User: The target is a bacterial phosphoesterase, with this sequence: MLKVGVISDTHIRNLAQGARLAEKLCAGCFADVTTIIHAGDVGLPEFLDLFGDREMHAVRGNMDAPVAGVPIKKILTLGGFRIGLVHGWGSPFQLEERLRREFQGLSLDCLIYGHSHLPACHRVGELLLFNPGSATDRRDAPRHTVGLLEIGERIAGSIIPID

The starting design is an 80-residue minibinder: GVVVEAAYDPDDDEVSFEIRRDDRFVVLAVRKRPNPNIGGARLPDDPDKVYLTDYSEETQTAATLDEAVAFLRGAVAALQ

This is the structural model for those sequences.
């Protein structure tokens, strides 16, 4: 069983804030997580370095400056599953529909996105659509959240409130 | 009938609208600055204009506010 922590839209403004969040997650819901995925709008890019020896995959959000090794869009293979990773852009309305079109023709098991700050975890056909929400800036969501993916014989997601 | 929902994105300073009837819809948005993800970043940033985006056609048009309002009203009417 591979456990993957999923975060997005952290908008980290200073490293003390980032360190407190990373420590909270790694001591709590990410304690046995070996891989972290950040779906963009990181804030300070040094935040991505605060998760110890865990494998880190990230994409650039709309508010992020370009950083080497952090592309706009990424396809991962984890535990034999193909995972699309993109931050997203534009209106929250029909966002998943637009993002699915970005990966049209590809055989994905999961599409991870952010941008809306609204958590989502549901399937369209065999495709798991997964937005972890924001740990720091919930906007209209009722709670600050992160995500967890559990990858074994199948890929399954859950949204975890952290406030 | 026709349902209109609106959302504001403070990061982009963008108001968007989903205008739908049954399973048909259009998503339109208005912002003060050009959207670099639509039609490229070639549109100049004109302080006297707003930028009307059609997310379904992936098009963007510089417009006066009055022109943008008229376009939104036309989209509602077209789905009625």

What does the site look like?

Model: The binder's strands lie against a target loop running from W89 to Q94, beside a helix bearing E97, R98 and R101. A binder loop reaches the target's M63 and R139. All structures and binding outcomes here come from computation, not experiment.

User: Is binding impaired by the binder substitutions F25Y and N37F?

Model: Not at all; it is predicted to improve. Y25 keeps the contact with target Q94, and its hydroxyl adds a hydrogen bond to E97. F37 offers a larger, aromatic surface to target W89 and also reaches N62. Either could explain the gain, and both enter the working design.

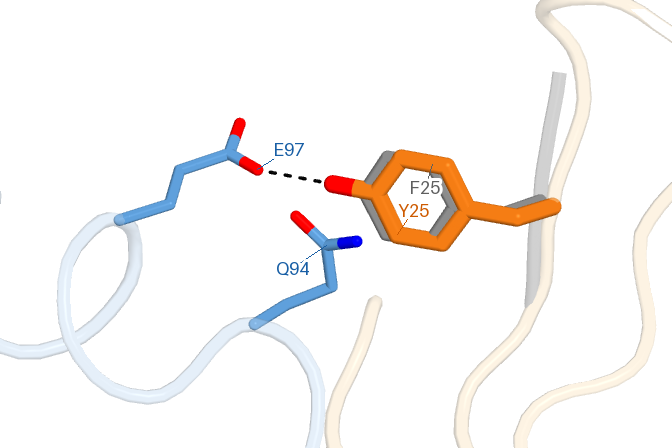
F25Y beside target Q94 and E97, with the old side chain gray, the new one orange and target residues blue. Here and below, any dashes link polar atoms that lie close in one sampled model; the text counts only contacts that most of the models share.

User: Do F17R, F37M and Y55T reduce affinity?

Model: Yes, predicted affinity decreases. Binder loop residue Y55 rests against target G90, S91 and R98, contacts the shorter threonine loses. M37 keeps target W89 but trades N62 for I72, while position 17 only grazes F93 either way. Losing two interface rings is the likely cost.

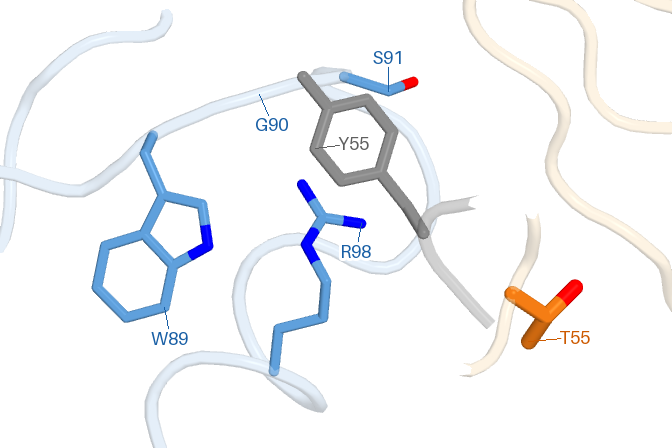
Y55T with target W89, G90, S91 and R98.

User: Does the P10L, F17L, E58D mutant lose affinity?

Model: Yes, the model has it losing affinity. Binder E58 forms salt bridges with target R98 and R101, and D58 forms neither, probably because it is too short. L10 still touches target R139, and L17 stays marginal.

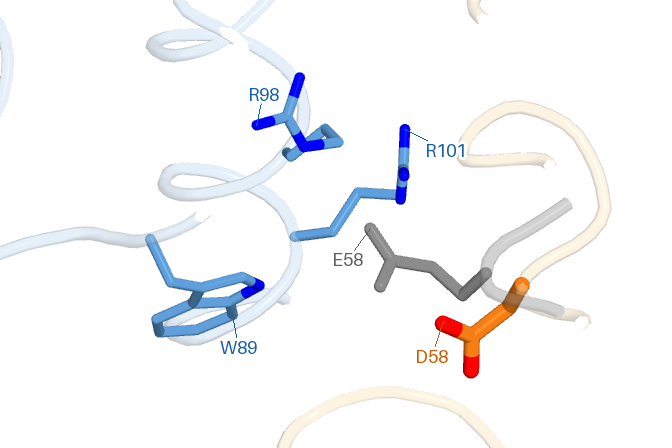
E58D with target W89, R98 and R101.

User: Is the D9Q, S16M, F17I mutant a poorer binder than the working design?

Model: Yes, far poorer by prediction, with no reliable placement on the target. Binder S16, on the second strand, hydrogen-bonds to target S91, which methionine cannot do in the same way. D9 and F17 scarcely touch the target, so S16M is the leading suspect.

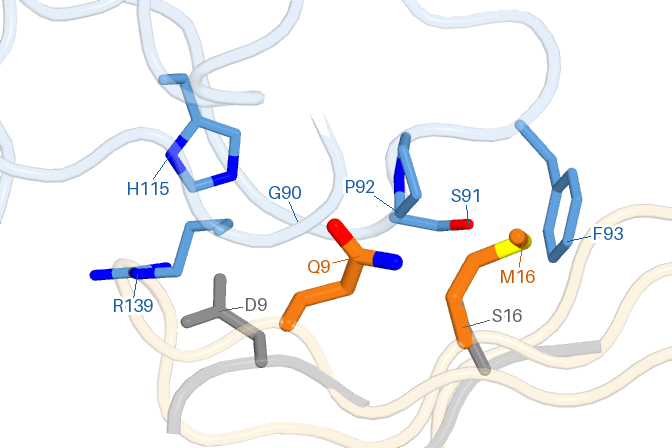
S16M and D9Q overlaid on the earlier pose, near target S91, F93 and R139.

User: Is binding impaired by S16T and Y25D?

Model: Yes, severely in the model, which cannot settle on a complex. Threonine keeps a hydroxyl, but its extra methyl may crowd target S91. D25 removes the ring against target Q94 and could bring a negative charge near E97.

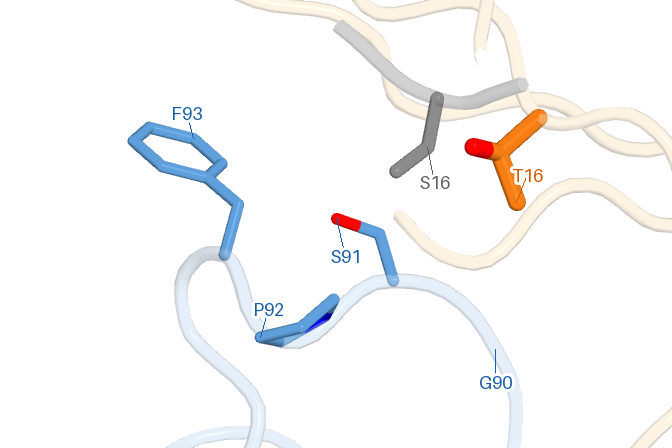
S16T with target G90, S91, P92 and F93.

User: Do P10N and D11N reduce affinity?

Model: Yes, computed affinity falls. In this binder loop, P10 leans on target R139, while D11 forms a salt bridge with it and touches M63. N10 loses contact, and neutral N11 only brushes those residues. Removing the charge near target D41 evidently doesn't compensate.

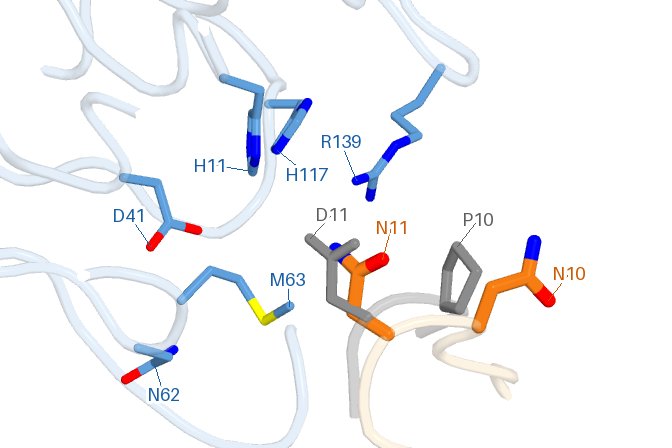
D11N and P10N near target D41, M63 and R139.

User: Does the S16R, E58N mutant lose affinity?

Model: Yes, a large loss is predicted, and its position becomes uncertain. Arginine is probably too bulky for serine's spot against target S91, and uncharged N58 cannot form salt bridges with target R98 and R101.

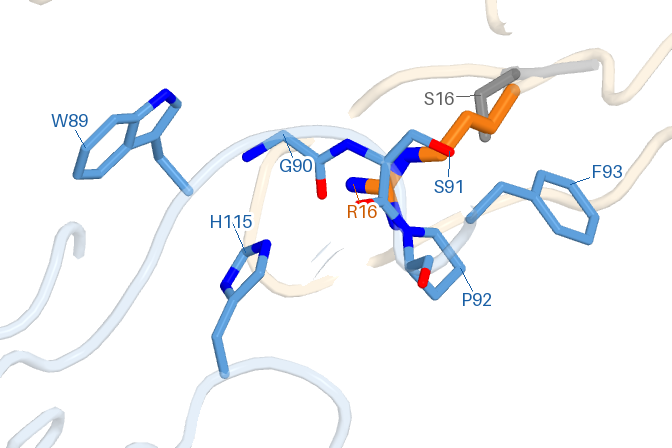
S16R overlaid on the earlier pose, by target W89, S91 and F93.

User: Is the D9L, F37L mutant a poorer binder?

Model: Yes, it is expected to be much poorer, and no dependable complex emerges. Leucine is hydrophobic but lacks the flat face that F37 offers target W89. D9 hardly touches the target, though replacing it might disturb the adjoining binder loop.

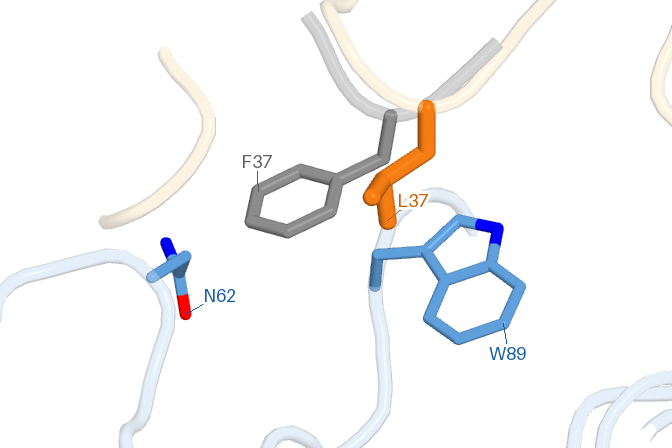
F37L overlaid on the earlier pose, by target N62 and W89.

User: Is binding impaired by E14D, E18Y and Y25H?

Model: Yes, predicted binding drops sharply, leaving no convincing arrangement. Binder E18 and Y25 hydrogen-bond to target Q94 and E97 respectively, and a rigid tyrosine and a shorter histidine may miss those partners. E14 has little contact to lose.

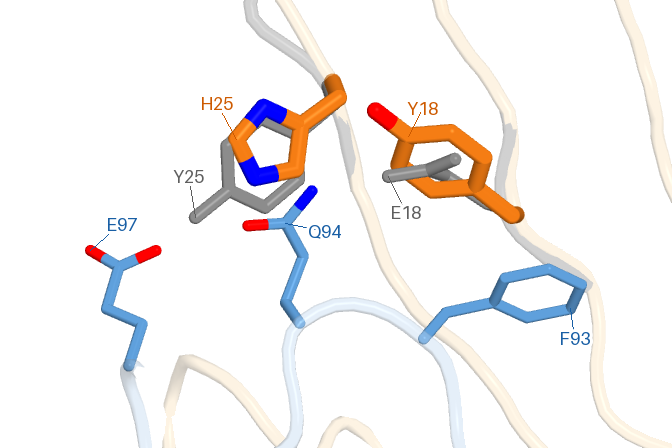
E18Y and Y25H overlaid on the earlier pose, by target F93, Q94 and E97.

User: Do S16A, F37N and I38V reduce affinity?

Model: Yes, greatly in the prediction, and the docking is unreliable. A16 lacks the hydroxyl that bonds to target S91, and N37 gives up the ring against W89. Binder I38 only skims W89, so it probably matters less.

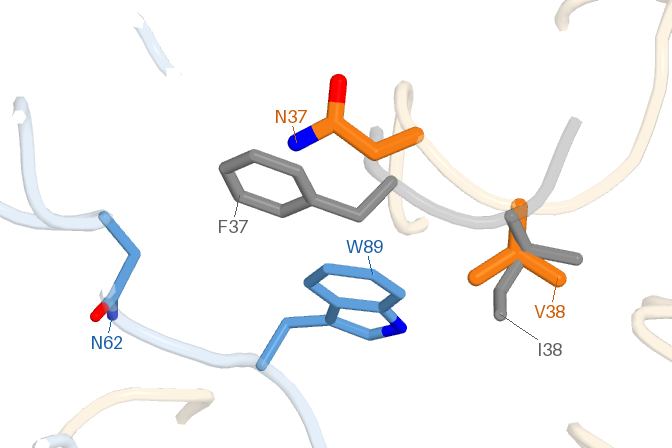
F37N and I38V overlaid on the earlier pose, by target N62 and W89.

User: Does the F37V, E58Q mutant lose affinity?

Model: Yes, heavily according to the model, which finds no trustworthy fit. Valine is probably too short to span target N62 and W89. Q58 keeps glutamate's length but loses the charge that pairs with the target's arginines.

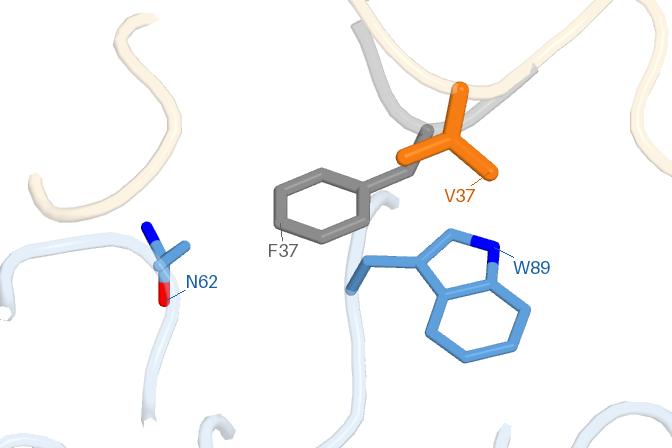
F37V overlaid on the earlier pose, by target N62 and W89.

User: Is the A6S, D12E, E18R mutant a poorer binder?

Model: No, it is predicted to be better, and becomes the working design. Like glutamate, R18 lies against target F93 and hydrogen-bonds to Q94, suggesting that a long polar side chain suits either way. S6 remains peripheral. Binder Y25 gains a hydrogen bond to Q94, but position 12 loses one to target N62, and binder E58 loses its bridge to R98. The contacts don't clearly explain the gain.

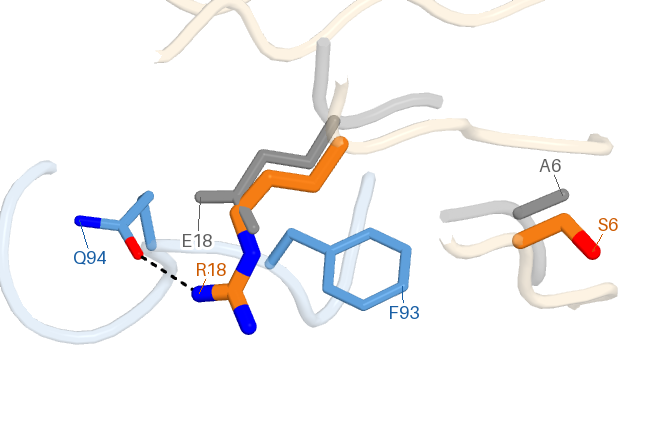
E18R and A6S with target F93 and Q94.

User: Is binding impaired by A29S and A62E?

Model: No, modelled binding is enhanced, and both join the working design. These binder strand positions make no consistent contact with the target before or after, so the interface offers no explanation.

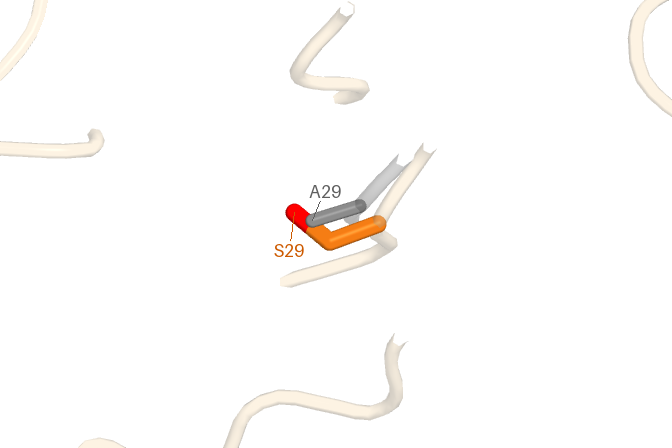
A29S, with no target residue close enough to draw.

User: Do F17L and Y55K reduce affinity?

Model: Yes, predicted affinity plunges, and the binder has no well-defined position. Y55 now contacts target W89, G90, S91 and R98, and hydrogen-bonds to the S91 backbone. Lysine loses that broad ring and may be repelled by R98. F17 is marginal at the interface, though it could support the binder's fold.

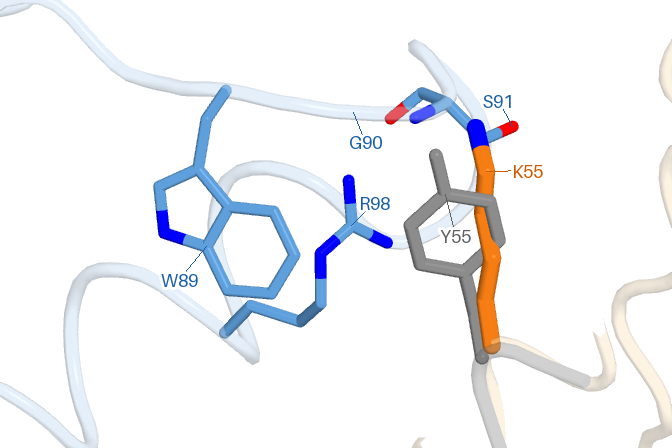
Y55K overlaid on the earlier pose, by target W89, G90, S91 and R98.

User: Does the F17M, F37M mutant lose affinity?

Model: Yes, a loss is predicted. M37 again keeps target W89 but loses N62, so a flexible chain seems an incomplete replacement for the ring. M17 only grazes target F93, as F17 does.

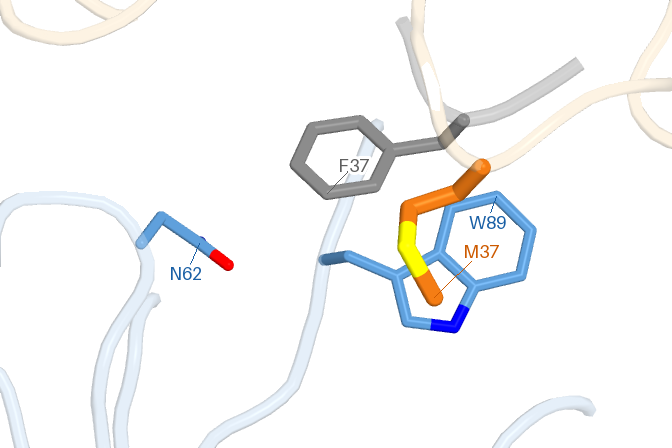
F37M with target N62 and W89.

User: Is the R18Y, V27S mutant a poorer binder?

Model: Yes, far poorer in the model, with no credible docking. Binder R18 and V27 both press against target F93 and Q94. Tyrosine may disrupt the hydrogen bond to Q94, while serine removes nonpolar surface from beside F93.

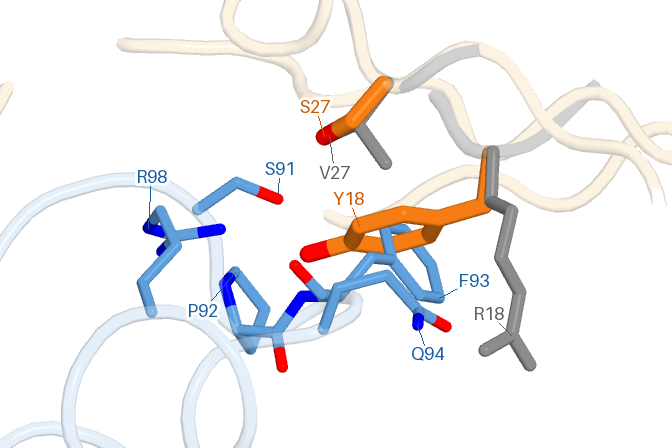
R18Y and V27S overlaid on the earlier pose, by target P92, F93 and Q94.

User: Is binding impaired by A7E, D11N and F17Y?

Model: Yes, the predicted impairment is large. E7 still touches target P92 and F93, but brings a negative charge close to D140. N11 keeps target M63 and loses the salt bridge to R139, which binder D9 takes up. Y17 remains peripheral. The two charge changes are the likeliest causes.

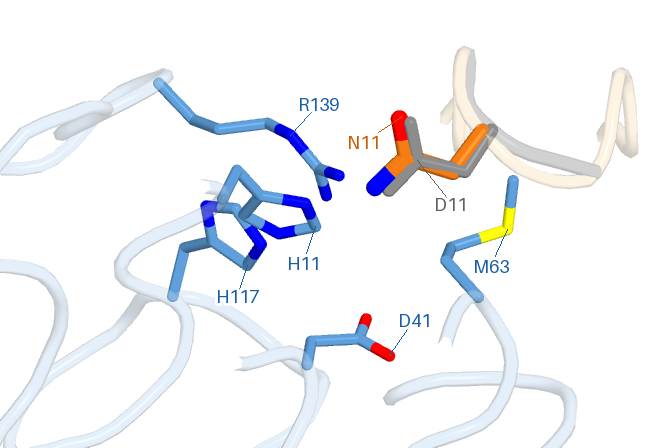
D11N near target D41, M63 and R139.

User: Do Y25F and F37N reduce affinity?

Model: Yes, computed affinity falls steeply, and the placement is uncertain. Restoring these starting residues removes the hydroxyl that bonds to target Q94 and E97, along with the ring against N62 and W89. This supports the pair's value without separating their contributions.

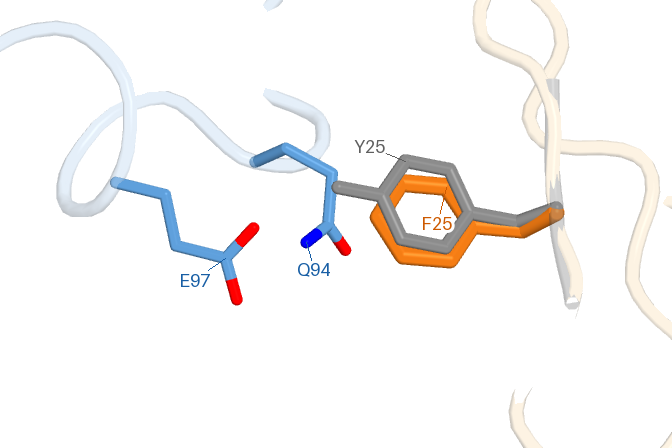
Y25F overlaid on the earlier pose, by target Q94 and E97.

User: Which design is best overall?

Model: The one carrying A6S, D12E, E18R, F25Y, A29S, N37F and A62E. It has a confidently modelled interface and is predicted to bind far better than the start: GVVVESAYDPDEDEVSFRIRRDDRYVVLSVRKRPNPFIGGARLPDDPDKVYLTDYSEETQTEATLDEAVAFLRGAVAALQ

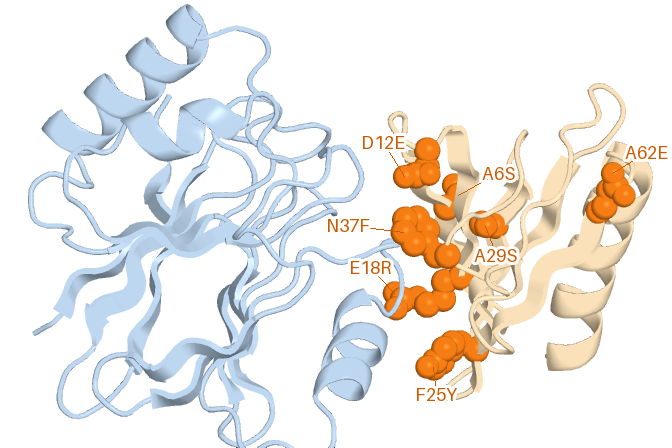
The final complex, with the target pale blue, the binder pale orange and side chains that differ from the start as orange spheres.

User: What does this target want from a binder?

Model: The predictions favor covering the target's W89 to Q94 loop, with aromatic binder residues F37 against W89 and Y55 along W89 to S91. They favor a small serine at 16 bonding to S91, compact nonpolar A7 and V27 against F93, a long polar residue at 18 for Q94, and Y25 bonding to Q94 and E97. At the edges, they favor binder P10 and D11 against target R139, and glutamate at 58 near the target's helical arginines.

Since substitutions always come in groups, each preference is an inference. The predictions argue against replacing binder S16, removing the rings at 37 and 55 or the hydroxyl at 25, placing tyrosine at 18, neutralizing D11, shortening or neutralizing E58, and adding negative charge at 7.